Designing a minibinder against a bacterial RelE/ParE family toxin

Target, a toxin from a type II toxin-antitoxin system: MLRASVSNSARRFVESREPKHRRQILNKILSLCQNPTPADSQPLKGTQLGERRATVGEYRIIYWVVQSEEEGLPDILYVGGIGKRNDDEVYRRFAR

Starting binder, 86 residues: MREEIREALERTLEAIARAKSNEEKLQLIRDFAREFYAILKKYGATPAEKIRSGLYVLWRIGEDSGAEMEDIVEIFREASEEAARQ

Structure prediction before any mutation:
Amino acid sequence: MLRASVSNSARRFVESREPKHRRQILNKILSLCQNPTPADSQPLKGTQLGERRATVGEYRIIYWVVQSEEEGLPDILYVGGIGKRNDDEVYRRFAR
Amino acid sequence: MREEIREALERTLEAIARAKSNEEKLQLIRDFAREFYAILKKYGATPAEKIRSGLYVLWRIGEDSGAEMEDIVEIFREASEEAARQ
């Protein structure tokens, strides 16, 4: 099970959502910590570093796995960005 | 290779801690990104090594620099494109 870490901008985005949507996004992040490659996740096109995208409701999560340097510690699920699926700005900043 | 990347990263994060503006932080990150890709080339890094090292340094800079991840990713993309043109 991976340990979650969230970028500052992604955290601000989640905190600005209505409570129901905040819970949906946070639950999805926890689900990704258990399985970072679910069926609804895809590699992010246009990058060479293996970033992935997943969806939850009207939102898109851009994330990747960082291998832990210390034995016995879990790998990290790092959420780099979150935005609405119909808003290309977040996707373009990461995928371009 | 791994040790050299970490030494460069630590120097950069120390300098960022002293930076007085976001613009100065971003320039330090640009300088590191260029050095990062130069190190990868120097050691003939495999695609898997590039991916693992890149995701690690993005995470560390995102955690420790105070810079926005969107800016960091764009900087690394530009550095990667620059390195590919060599």

The site spanned the target's strand residues Trp64, Val66, Ile76 and Tyr78, loop residues Gln48 and Leu49, and helical Phe94, with Arg12, Glu69, Arg93 and Arg96 supplying charge. The binder met it mainly through helices 3 and 4.

All structures and verdicts on binding here came from computation, not experiment. Each mutant of the binder was made from, and compared with, the best design so far, called the baseline.

1. Proline in place of Met69 was predicted to be harmful. From helix 4, methionine had rested against the target's Trp64, Tyr78, Gly80 and Phe94. The mutant could not be placed reliably, but proline probably lacked the reach to cover this aromatic patch.

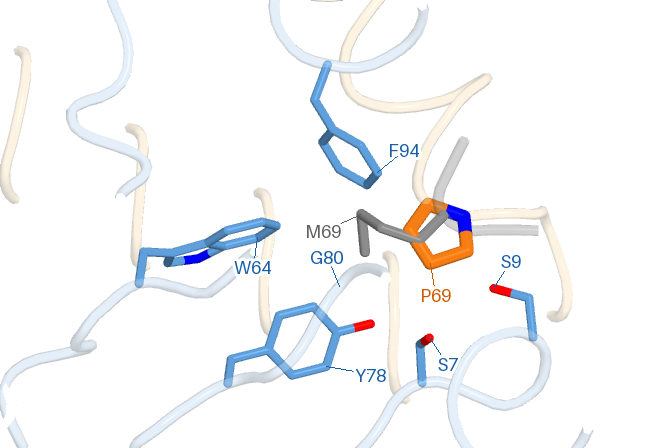
Proline (orange) in place of Met69 (gray), with target residues in blue, including Trp64, Tyr78 and Phe94. Throughout, dashed lines are the polar contacts of just the one model drawn; the discussion ignores those that don't recur across predictions.

2. Tyrosine in place of Glu68 was predicted to be very harmful. This loop glutamate had formed a salt bridge with target Arg12, which a neutral ring cannot do. That loss may have mattered, although the mutant's binding arrangement was uncertain.

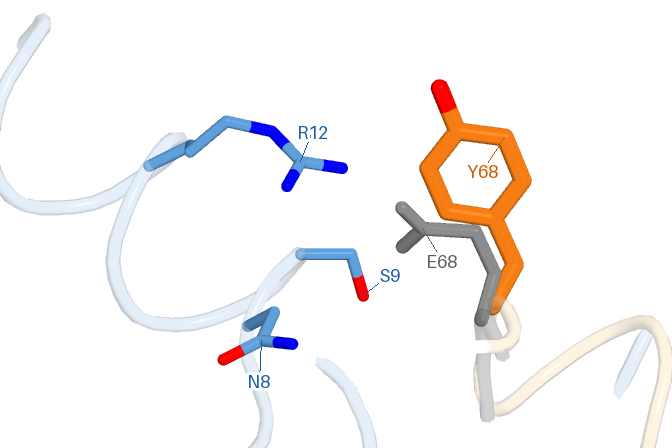
Tyrosine in place of Glu68, overlaid on the earlier pose, near target Asn8, Ser9 and Arg12.

3. Valine in place of Leu58, lysine in place of Met69 and leucine in place of Arg77 were together predicted to be very harmful. Leu58 had touched target Leu49 and Trp64, Met69 had covered the aromatic patch, and Arg77 had hydrogen-bonded to the backbone of target Arg93 and Phe94. No dependable complex emerged, and no single edit could be blamed.

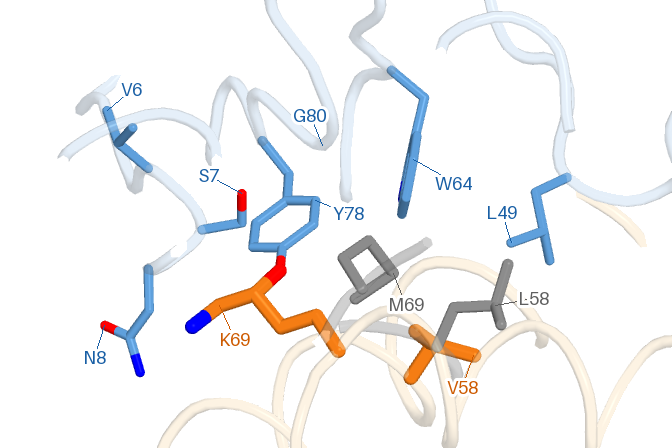
Lysine in place of Met69 and valine in place of Leu58, near target Leu49, Trp64 and Tyr78.

4. Isoleucine in place of Leu58 came out as harmful in the prediction. Leucine had lain against target Leu49 and Trp64, whereas the mutant's placement was unclear. Branching next to the backbone perhaps suited this part of helix 3 poorly.

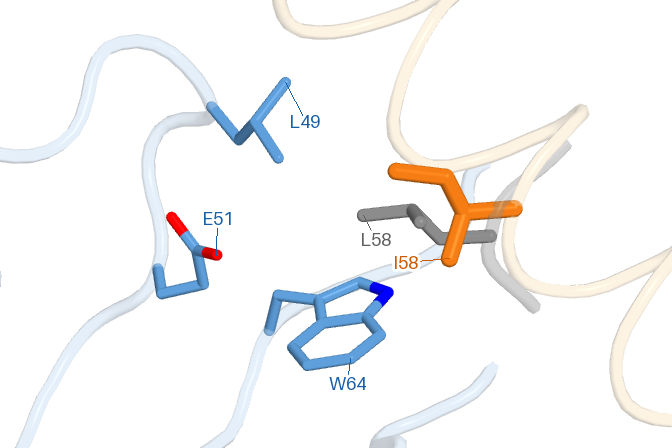
Isoleucine in place of Leu58, near target Leu49, Glu51 and Trp64.

5. Glutamine in place of Leu55 was predicted to be very helpful, and this mutant became the baseline. On helix 3, glutamine kept leucine's packing against target Leu49 and Trp64 and added a hydrogen bond to the Leu49 backbone. Its amide likely satisfied a polar group that leucine could not.

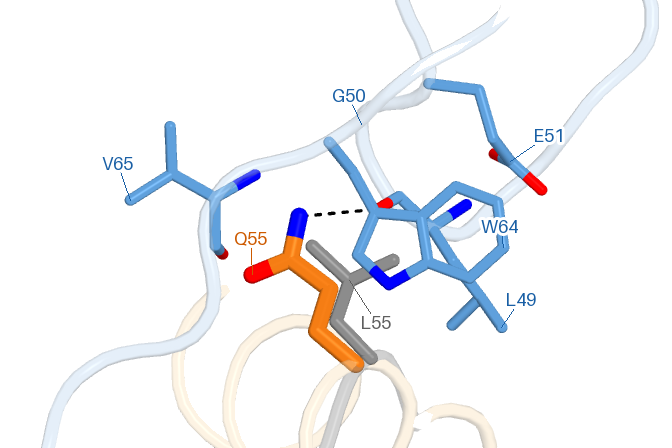
Glutamine in place of Leu55, near target Leu49, Gly50 and Trp64.

6. Arginine in place of Ser80 was predicted to be harmless but no improvement, and was set aside. This helix 4 position traded a hydrogen bond to target Gln48 for packing against it. Contacts lost elsewhere included binder Glu74's salt bridge to target Arg93.

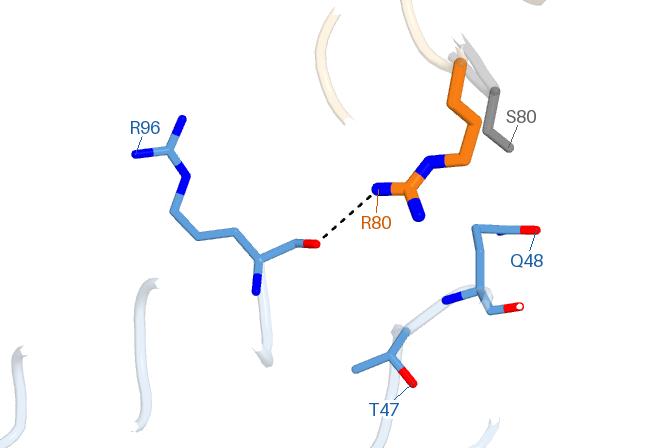
Arginine in place of Ser80, near target Thr47, Gln48 and Arg96.

7. With glutamate in place of Gln27, the prediction was neutral and the baseline stood. Neither side chain on helix 2 made lasting contact with the target.

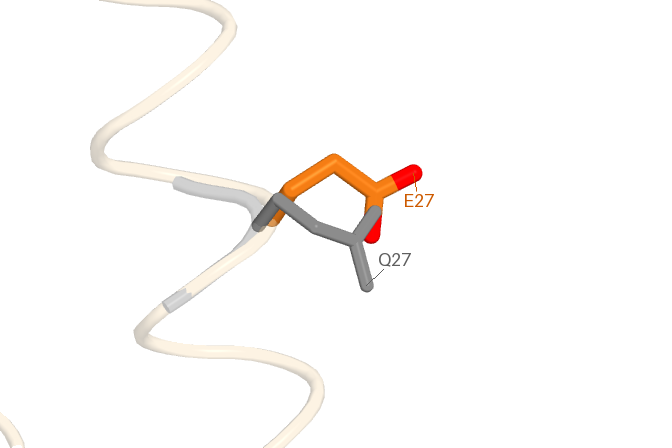
Glutamate in place of Gln27, with no target residue near enough to draw.

8. Histidine in place of Leu58 was predicted to be helpful and was carried forward. It stayed against target Leu49 but left Trp64, while binder Tyr37 gained a hydrogen bond to target Gln48 and some helix 4 contacts lapsed. The flat ring may have let the binder settle better against this target loop.

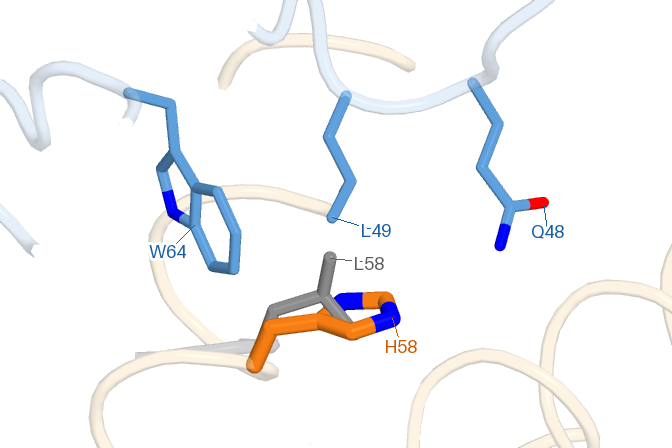
Histidine in place of Leu58, near target Gln48, Leu49 and Trp64.

9. A harmful effect was predicted for lysine in place of Gln55. Lysine still leaned on target Leu49 and Trp64, but the hydrogen bonds to both disappeared. Their loss apparently outweighed a new salt bridge from binder Glu70 to target Arg93.

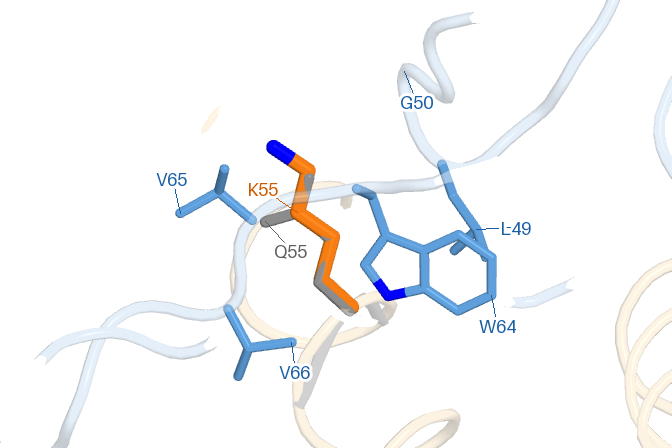
Lysine in place of Gln55, near target Leu49, Gly50 and Trp64.

10. Serine in place of Ala83 was predicted to make little difference and was not kept. Neither residue engaged the target steadily from this end of helix 4.

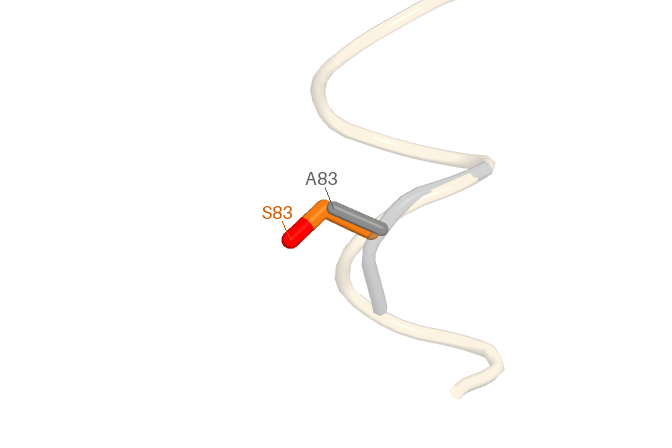
Serine in place of Ala83, with no target residue close enough to show.

11. Glutamate in place of Asp64 was predicted to be harmless, without gain, so the baseline stayed. The edit lengthened an acidic side chain on helix 3 that had no regular target partner before or after.

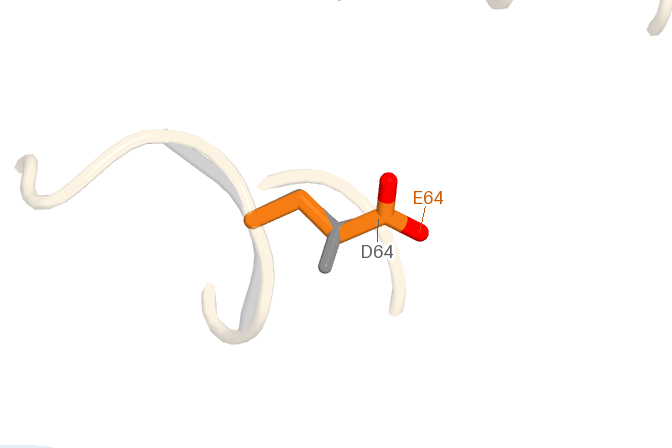
Glutamate in place of Asp64, with no target residue within drawing range.

12. Arginine in place of Glu7, leucine in place of Ile61 and arginine in place of Ser80 were jointly predicted to be helpful, and all entered the baseline. Arg80 both packed against and hydrogen-bonded to target Gln48, which serine had only grazed, and binder Glu74 gained a salt bridge to target Arg96. Positions 7 and 61 made no lasting target contact. Arg80 alone had been neutral on an earlier baseline, so the credit belonged to the set.

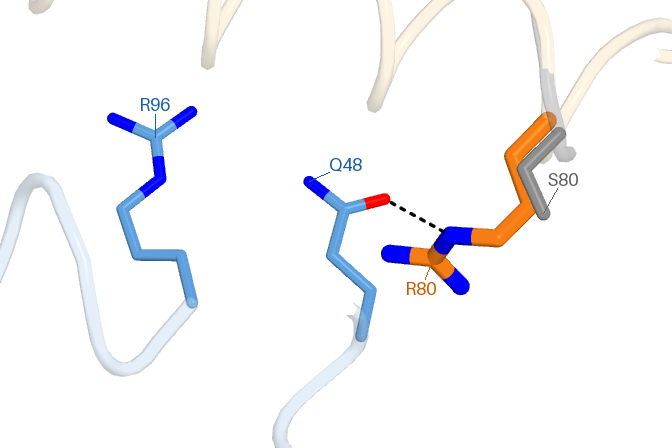
Arginine in place of Ser80, near target Gln48 and Arg96.

13. Tryptophan in place of Met69 was predicted to be very harmful. It kept methionine's partners and also reached target Ser7 and Gly80, but binder Arg52 parted from target Gln67, and binder Val73 from target Phe94. The bulky ring plausibly shifted the binder, gaining local contact at the expense of the wider fit.

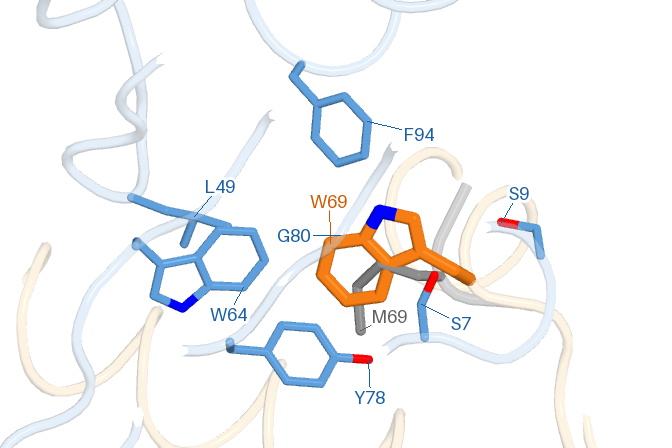
Tryptophan in place of Met69, near target Ser7, Trp64, Tyr78 and Phe94.

14. For asparagine in place of Arg77, the prediction was essentially unchanged, and arginine stayed. Asparagine still touched target Arg96 without bringing a like charge close, and binder Glu81 formed a salt bridge to that residue. The contacts did not explain why this brought no benefit.

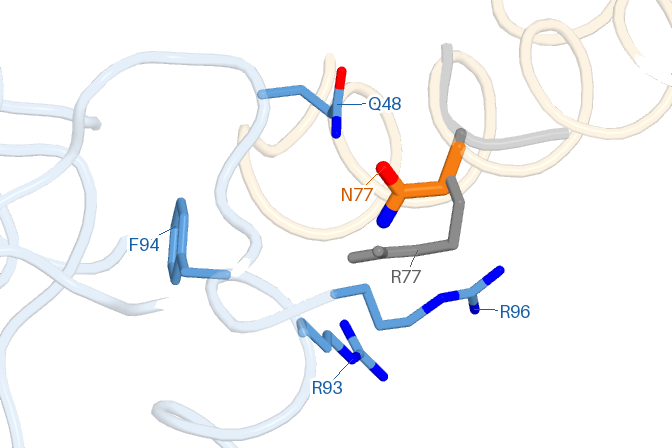
Asparagine in place of Arg77, near target Arg93, Phe94 and Arg96.

15. Glutamate in place of Arg6, serine in place of Gly62 and aspartate in place of Glu68 made a combination predicted to be very harmful. Position 6, on helix 1, lost its salt bridge to target Glu69, and binder Arg52 lost its hydrogen bond to target Gln67. Ser62 gained packing and a hydrogen bond with target Tyr78, while Asp68 kept the bridge to target Arg12. Charge reversal or crowding at Tyr78 could have contributed, but neither was isolated.

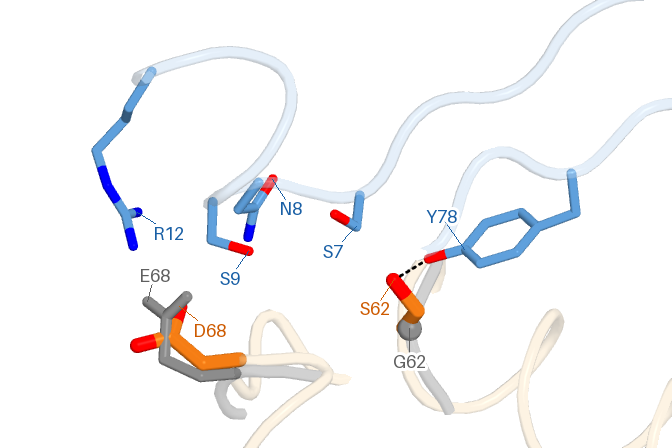
Aspartate in place of Glu68 and serine in place of Gly62, near target Arg12 and Tyr78.

16. Aspartate in place of Glu63 was predicted to be harmless but no better, and was dropped. The shorter acid on helix 3 still hydrogen-bonded to target Ser5, although the salt bridge to target Arg96 and hydrogen bond to target Gln48 lapsed.

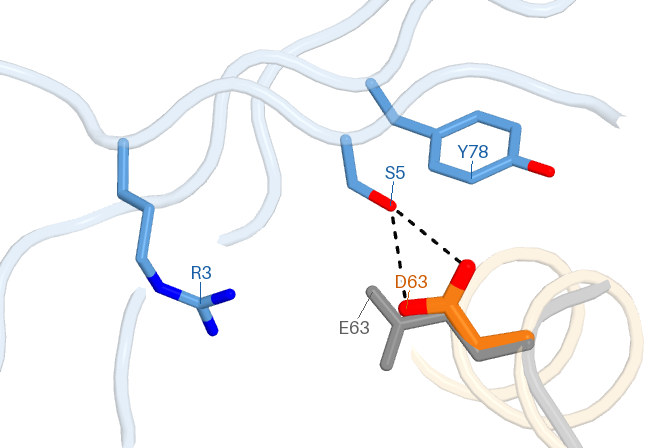
Aspartate in place of Glu63, near target Arg3, Ser5 and Tyr78.

17. Glutamate in place of Gln55, alanine in place of Val73 and glutamine in place of Phe76 were predicted to be very harmful as a group. Glu55 hydrogen-bonded to the target backbone at Gly50 instead of Leu49, Ala73 still touched target Phe94, and Gln76 brushed target Gln48. Phe76 had lacked a steady target partner. The new charge or weaker hydrophobic support for helix 4 might have been responsible.

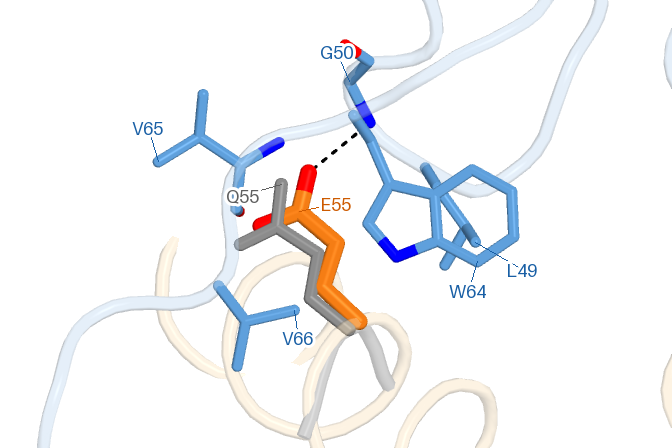
Glutamate in place of Gln55, near target Leu49, Gly50 and Trp64.

18. Glutamine in place of His58 was predicted to be very harmful. Contact with target Leu49 persisted, but binder Arg80 lost its hydrogen bond to target Gln48. That bond had also lapsed harmlessly in mutant 16, so the contacts explained little. Histidine's shape may have mattered more than its polarity.

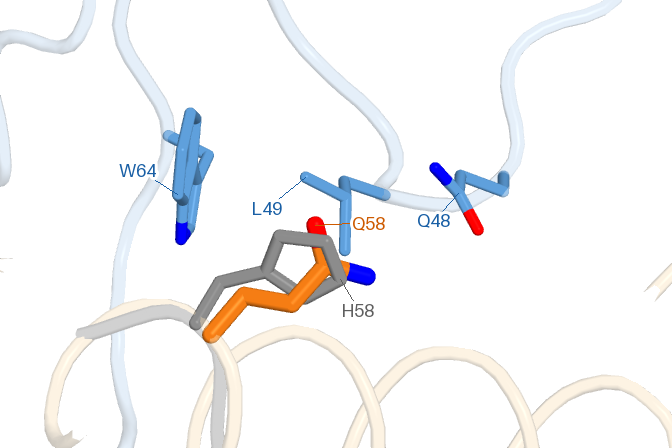
Glutamine in place of His58, near target Gln48, Leu49 and Trp64.

The best design was mutant 12, carrying Arg7, Gln55, His58, Leu61 and Arg80. It was predicted to bind far better than the starting binder, with a confidently modelled interface.

Final binder: MREEIRRALERTLEAIARAKSNEEKLQLIRDFAREFYAILKKYGATPAEKIRSGQYVHWRLGEDSGAEMEDIVEIFREAREEAARQ

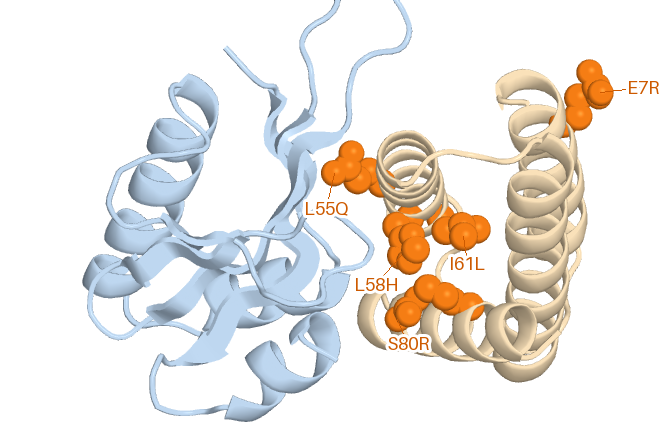
The final complex, with the target pale blue, the binder pale orange and side chains changed from the start as orange spheres.

On binder helix 3, the predictions favored glutamine at 55, which both packed and hydrogen-bonded to target Leu49, with histidine at 58 beside it. The binder's aromatic Tyr56 and Trp59 covered the target's strands, though neither was varied. On helix 4, flexible, hydrophobic methionine at 69 suited the aromatic patch. Around these, the favored design kept an acid at 68 facing target Arg12 and, on less direct evidence, arginines at 6 and 80 facing target Glu69 and Gln48.

The predictions argued against proline or tryptophan at binder position 69, isoleucine or glutamine at 58, lysine at 55 and tyrosine at 68. They favored side chains that matched the local shape and polar groups over those that simply touched more of the target.